The target is a bacterial DUF3006 domain-containing protein.

Target sequence: MAESIEEGSLVFVADGEDGVGAVRRLLPEENAVIVYIENSGDFLIPASGVRAVHAGKVMLDLDHLSRPVLEAIGRARKSEYPH

Starting binder: SLRARIRAAKARLDARAGELAAAGFTPDQITTMRDQLALFEQRVDRRARKGKPPTEGLRRRVRDVERLINQ

Backbone model:
């Protein structure tokens, strides 16, 4: 059950790590949210792809995300070390 | 501090949003800058909780966004 997700909520893969993106738009009738993932753009994330919402932070469930979303997350997690 | 610079940049972005739109920035581009600054601040806060200073890469990324906001 998604709790209070708001536009601008930071999006994470794991507690204690750097955020990978932010919620850009809520699609409640679609049971989904649009998430900006750093350096990759906007992606539709179904509610099944949200593991938890806590203290205004959105935690993603990698087991329920599409390959394009997983690849975007991987790029965001590596953005601190570009070559 | 870098946190203070990020907060100032967020305020300037809010203040200059109309000018940036007139200069050709789309609403999505402006929102992206805001989201980037929020992510940068979270990283500063996370590292500070571990007693670590911001990385030079993070300082550069803040500077890059500042340049876009101030143009």
């Amino acid at each position: 059950m998604a709790e209070s997700i708001e536009e601008g909520s930071l999006v994470f893969v794991a507690d204690g790590e750097d955020g990978v993106g932010a919620v850009r738009r809520l699609l409640p009738e679609e049971n989904a949210v649009i998430v900006y993932i750093e350096n990759s753009g906007d992606f539709l994330i179904p509610a099944s792809g949200v593991r938890a919402v806590h203290a205004g932070k959105v935690m993603l469930d990698l087991d329920h995300l599409s390959r394009p979303v997983l690849e975007a997350i991987g790029r965001a997690r590596k953005s601190e070390y570009p070559h | 501090s870098l946190r203070a610079r990020i907060r100032a940049a967020k305020a300037r972005l809010d203040a200059r949003a109309g000018e940036l739109a007139a200069a050709g920035f789309t609403p999505d581009q402006i929102t992206t800058m805001r989201d980037q600054l929020a992510l940068f601040e979270q990283r500063v806060d996370r590292r500070a909780r571990k007693g670590k200073p911001p990385t030079e890469g993070l300082r550069r990324r803040v500077r890059d966004v500042e340049r876009l906001i101030n143009q």

Every structure here, and every gain, loss or lack of effect, is estimated by computation rather than measured.

Problem: What does methionine in place of Leu39, on the binder's second helix, do?

Solution: Predicted binding is much weaker. Leucine rests against target Leu10, Gly19, Gly21 and Glu38. Methionine keeps the last two and reaches target Tyr36, but leaves Leu10 and Gly19. Branched leucine probably fits this glycine-rich surface better.

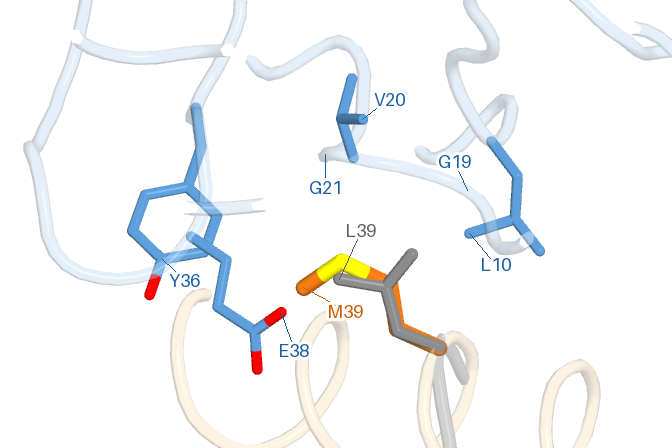
Methionine (orange) in place of Leu39 (gray), with target residues including Leu10, Gly21 and Tyr36 in blue. These views use one predicted model apiece and draw its polar contacts as dashes; a bond that most other predictions lack is treated as absent in the text.

Problem: How does leucine in place of Asp35, one turn earlier, fare?

Solution: Predicted affinity rises, and this mutant becomes the template for further changes. Leucine trades a salt bridge to target Arg24 for packing against it, while still touching Ala22 and Tyr36. Binder Asp28 gains salt bridges to target Arg24 and Arg25, so the charges may stay satisfied while leucine covers a partly nonpolar patch.

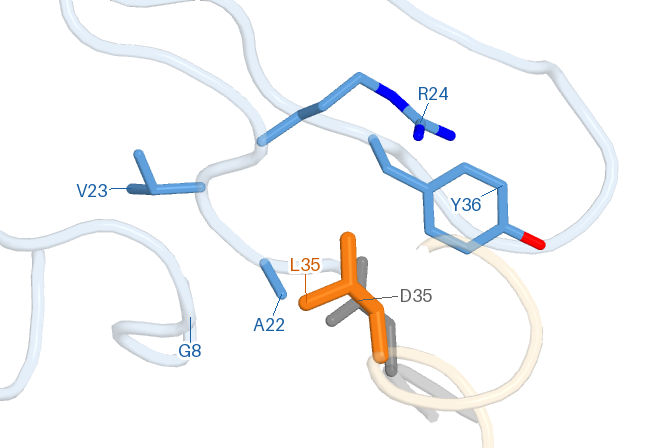
Leucine in place of Asp35, beside target Ala22, Arg24 and Tyr36.

Problem: What follows from asparagine in place of Gln42, on the same helix?

Solution: Computed binding goes down. Glutamine lies against target Leu10, Phe12 and Asp18 and hydrogen-bonds to the backbone of Glu17 and Gly19. Asparagine, one carbon shorter, reaches only Leu10, though lost reach may not be the whole explanation.

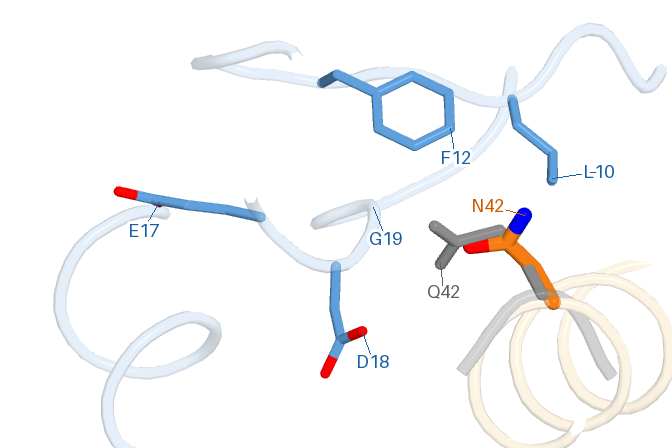
Asparagine in place of Gln42, with target Leu10, Phe12, Glu17 and Gly19.

Problem: What about lysine in place of Arg46, a turn farther along?

Solution: Predicted affinity is about the same, and the template keeps arginine. Lysine gives up a hydrogen bond to the target's Gly16 backbone and packing against Glu17 and Asp18, but retains the salt bridge to Asp18. Positive charge seems to be what counts beside this acidic loop.

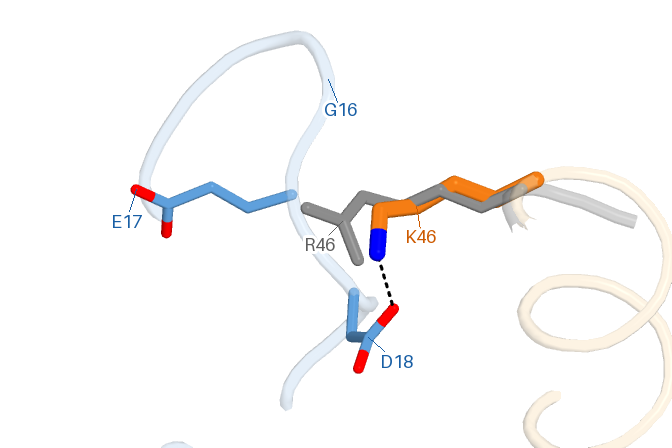
Lysine in place of Arg46, near target Gly16, Glu17 and Asp18.

Problem: How does the binder respond to arginine in place of Leu35 together with lysine in place of Gln42?

Solution: Computed binding drops sharply, and the mutant cannot be placed reliably on the target. Arginine might be repelled by target Arg24, and lysine cannot copy glutamine's amide hydrogen bonds, but the two effects cannot be separated.

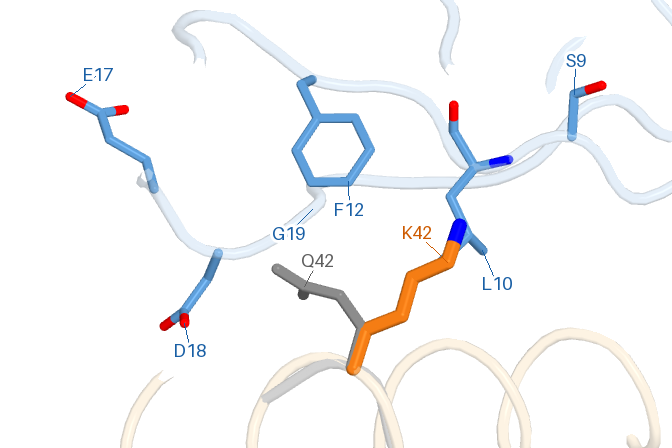
Lysine in place of Gln42, overlaid on the earlier pose beside target Leu10, Phe12 and Asp18.

Problem: What happens with tryptophan in place of Gln42?

Solution: Predicted binding is weaker. The ring touches target Leu10, Phe12, Glu17 and Asp18 but makes neither backbone hydrogen bond, and binder Leu39 exchanges target Gly21 for Glu38. The added bulk may disturb how the helix sits.

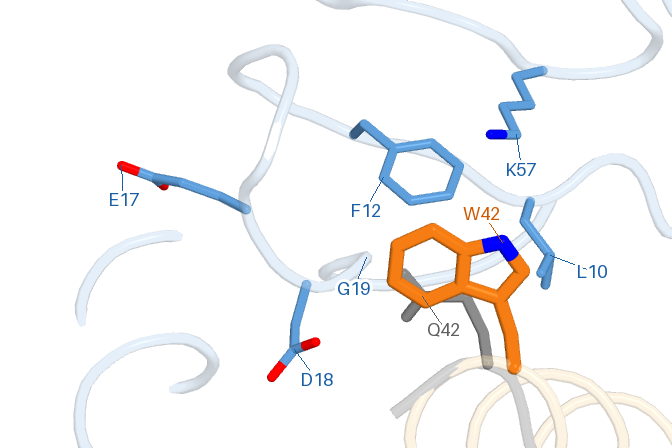
Tryptophan in place of Gln42, among target Leu10, Phe12, Glu17 and Asp18.

Problem: What does arginine in place of Gly57, on the binder's third helix, do?

Solution: Computed binding goes up, making this the new template. Glycine has no lasting contact, whereas arginine leans on target Ser79, hydrogen-bonds to its backbone and forms a salt bridge with Glu80. That added reach apparently outweighs binder Arg61 losing its own bond to the same backbone.

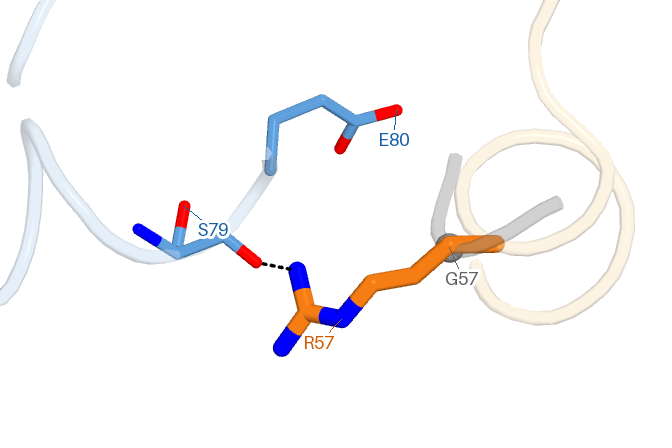
Arginine in place of Gly57, with target Ser79 and Glu80.

Problem: How does aspartate in place of Gln42 compare with the template?

Solution: Predicted affinity holds roughly steady, and glutamine stays. Like asparagine, aspartate touches only target Leu10. Binder Arg46 also loses its links to target Gly16 and Glu17 and its salt bridge to Asp18, settling near Phe12 and Lys57 of the target. The contacts do not explain why this is tolerated when asparagine is not.

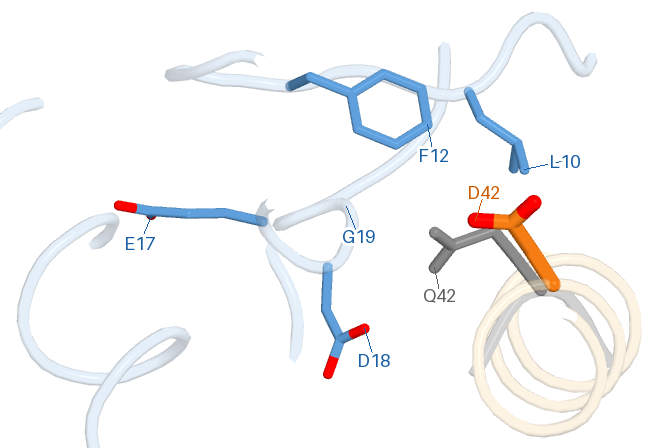
Aspartate in place of Gln42, near target Leu10, Phe12 and Asp18.

Problem: And aspartate in place of Arg46?

Solution: Predicted affinity falls steeply. A negative charge now faces target Asp18 where a salt bridge stood, and binder Gln42 loses its hold on target Glu17 and Asp18. Repulsion from the acidic loop is the likely cause.

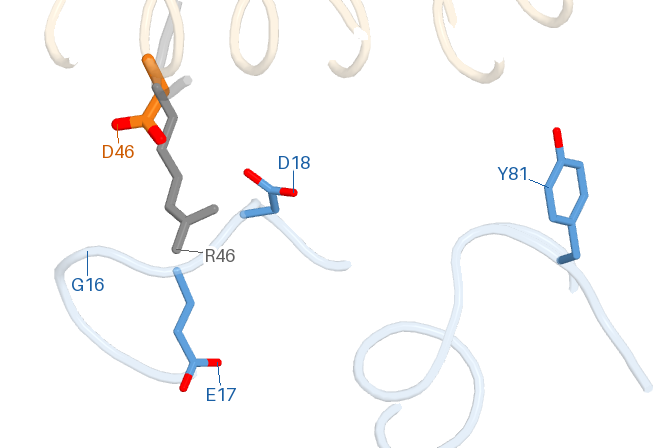
Aspartate in place of Arg46, with target Gly16, Glu17 and Asp18.

Problem: What comes of lysine in place of Leu58, on the binder's third helix?

Solution: Predicted binding weakens. Leucine has no regular partner, and lysine adds a salt bridge to target Glu80. Elsewhere, however, binder Asp28 loses its salt bridge to target Arg24, and binder Leu39 leaves target Leu10 for Vall20 and Glu38. The new ion pair may come at the expense of the wider fit.

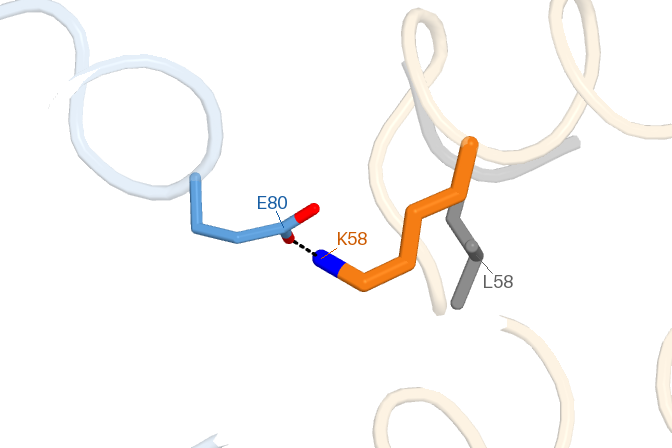
Lysine in place of Leu58, beside target Glu80.

Problem: How does tyrosine in place of Arg46 fare?

Solution: Computed binding goes down. Tyrosine still lies against target Glu17 and Asp18, but the salt bridge and the bond to Gly16 disappear, as does binder Gln42's bond to target Glu17. Together with the lysine and aspartate mutants, this suggests that packing cannot replace positive charge here.

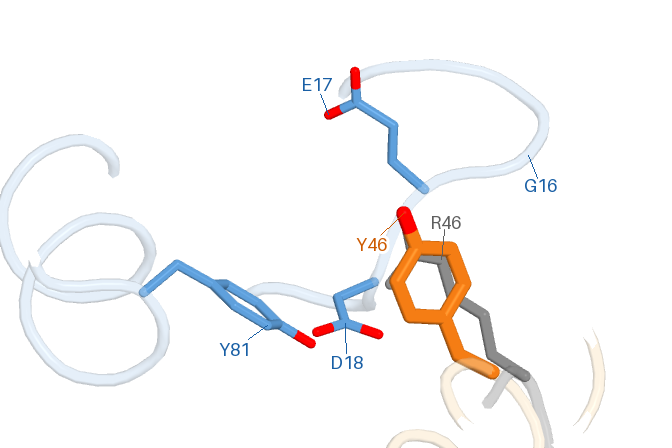
Tyrosine in place of Arg46, near target Glu17, Asp18 and Tyr81.

Problem: What happens with phenylalanine in place of Gln36, on the binder's second helix, and glutamine in place of Thr55, in a loop?

Solution: Predicted binding is far weaker, with no dependable bound arrangement. In the template, Gln36 touches and hydrogen-bonds to target Tyr36, while Thr55 only grazes target Glu80. Phenylalanine cannot make that bond, but either change could be responsible.

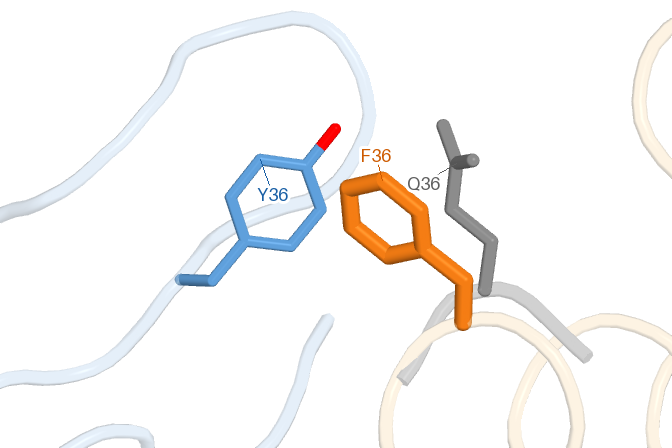
Phenylalanine in place of binder Gln36, beside target Tyr36.

Problem: What does histidine in place of Phe40, on the binder's second helix, do?

Solution: Predicted affinity falls. Both rings merely brush target Glu38, and binder Arg46 and Arg61 even gain contacts, so the interface offers no clear explanation. The more polar ring may support the binder's own fold less well.

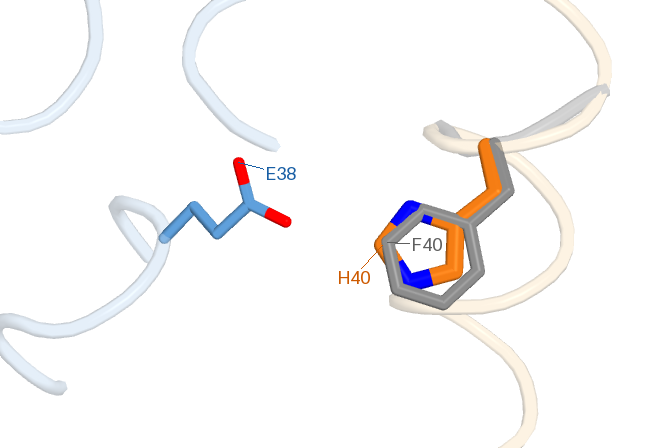
Histidine in place of Phe40, near target Glu38.

Problem: What results from phenylalanine in place of Leu39 plus lysine in place of Arg43, a turn apart?

Solution: Computed binding goes far down. Phenylalanine spreads onto target Ala22, Tyr36 and Glu38 but leaves Gly19. Lysine keeps the salt bridge to target Glu38 while losing Asp18 and the bond to Gly19's backbone. Binder Gln36 and Gln42 shed contacts too, suggesting a poorly seated helix, though neither change can be blamed individually.

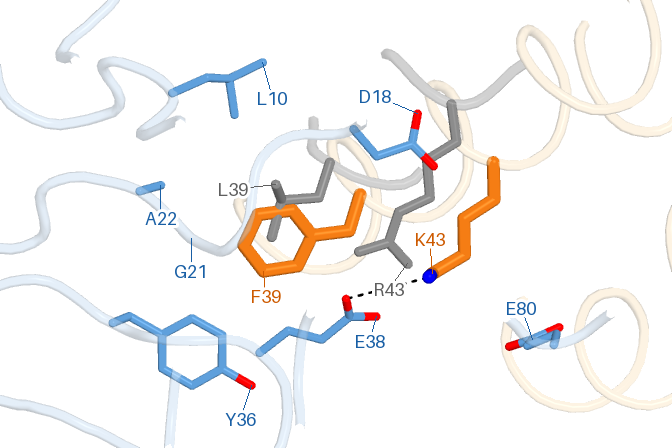
Phenylalanine in place of Leu39 and lysine in place of Arg43, with target Leu10, Asp18, Tyr36 and Glu38.

Problem: What about glutamate in place of Leu2, on the binder's first helix, with lysine in place of Arg61, on its third?

Solution: Predicted binding is stronger, and both changes enter the template. Position 2 has no persistent target contact before or after. Arg61 packs and pairs with target Glu38, whereas lysine bridges Glu38 and Glu80 and hydrogen-bonds to Ser79. Binder Leu39 and Arg43 also gain contacts. The wider polar network plausibly helps, but neither change is tested alone.

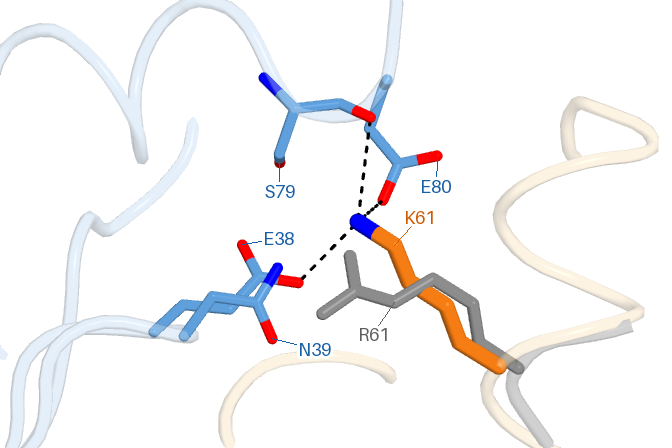
Lysine in place of Arg61, among target Glu38, Ser79 and Glu80.

Problem: How does tyrosine in place of Phe40 compare?

Solution: Computed binding is essentially unchanged, so phenylalanine remains. Either ring only skims target Glu38, and the added hydroxyl finds no new partner on the target.

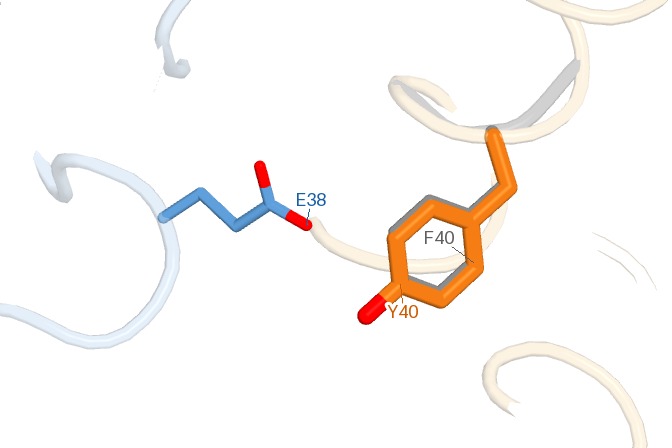
Tyrosine in place of Phe40, beside target Glu38.

Problem: What follows from asparagine in place of Gln42 combined with isoleucine in place of Arg43?

Solution: Predicted affinity falls. Asparagine again reaches only target Leu10. Isoleucine touches target Asp18 but forfeits arginine's salt bridges to Glu38 and Glu80 and hydrogen bonds to Gly19 and Ser79. Since asparagine alone is unfavorable in an earlier template, isoleucine's share is uncertain.

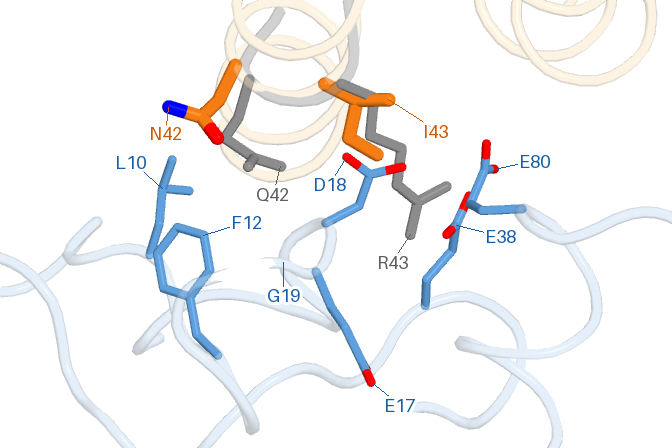
Asparagine in place of Gln42 and isoleucine in place of Arg43, with target Leu10, Asp18, Glu38 and Glu80.

Problem: What does glycine in place of Thr32, on the binder's second helix, do?

Solution: The mutant's predicted binding is weaker. Threonine hydrogen-bonds to target Arg24 and rests on Tyr36. Glycine hardly reaches Arg24, and binder Gln36 loses its hydrogen bond to target Tyr36. Those losses, perhaps with a more flexible helix, could account for the drop.

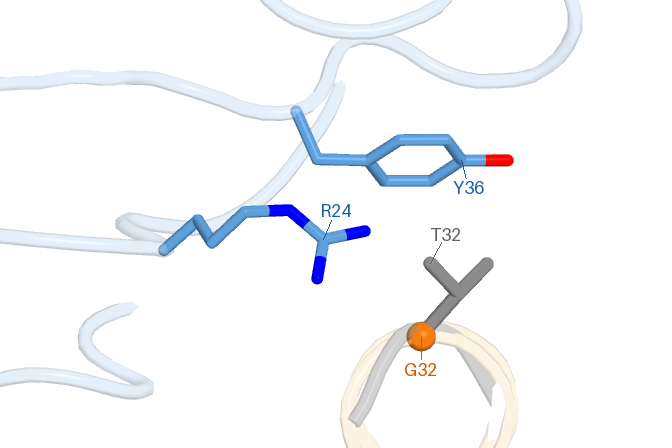
Glycine in place of Thr32, near target Arg24 and Tyr36.

Problem: What happens with methionine in place of Arg57?

Solution: Predicted affinity stays about level, and arginine is kept. In this template arginine only lies against target Glu80, and methionine does likewise. A long side chain now seems sufficient, charged or not.

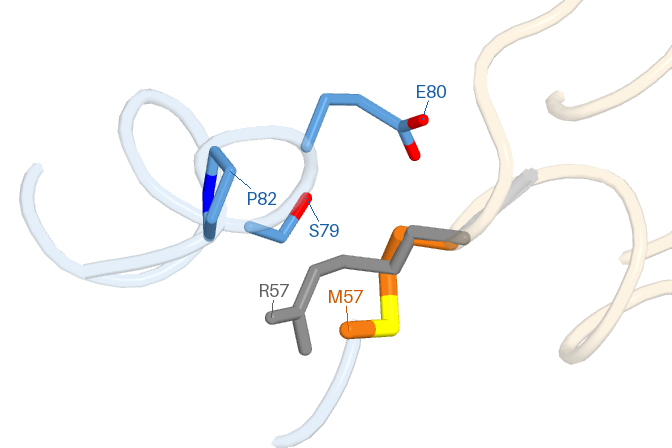
Methionine in place of Arg57, with target Ser79, Glu80 and Pro82.

The best design carries glutamate in place of Leu2, leucine in place of Asp35, arginine in place of Gly57 and lysine in place of Arg61. Its predicted binding is far stronger than the starting binder's, and its interface is modelled with confidence.

Final binder: SERARIRAAKARLDARAGELAAAGFTPDQITTMRLQLALFEQRVDRRARKGKPPTERLRRKVRDVERLINQ

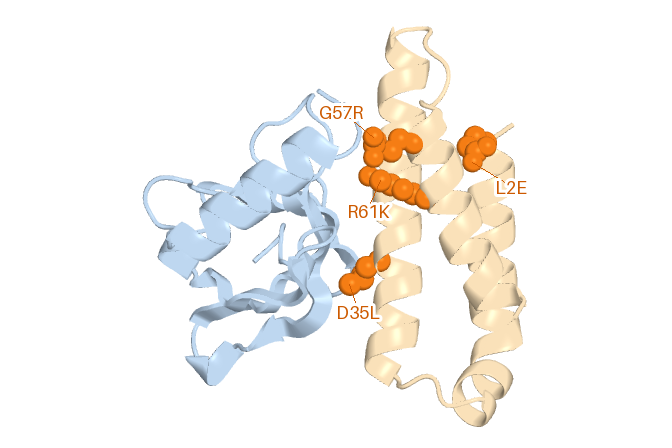
The final complex, with the target pale blue, the binder pale orange and the changed side chains as orange spheres.

The predictions favor a second helix with leucines at 35 and 39, the first against target Ala22, Arg24 and Tyr36, the second over Leu10 and Gly19 through Gly21. Beside them, binder Asp28 pairs with target Arg25, while binder Thr32 and Gln36 hydrogen-bond to target Arg24 and Tyr36. Binder position 42 suits glutamine and tolerates aspartate, and position 40 accepts phenylalanine or tyrosine.

Facing the target's acidic residues, the predictions favor positive charge: arginine or lysine at 46 for target Asp18, and binder Arg43 and Lys61 for target Glu38 and Glu80. Binder position 57 appears to need enough length to reach that same Glu80. The single changes they advise against are methionine at 39, asparagine or tryptophan at 42, aspartate or tyrosine at 46, glycine at 32, histidine at 40 and lysine at 58.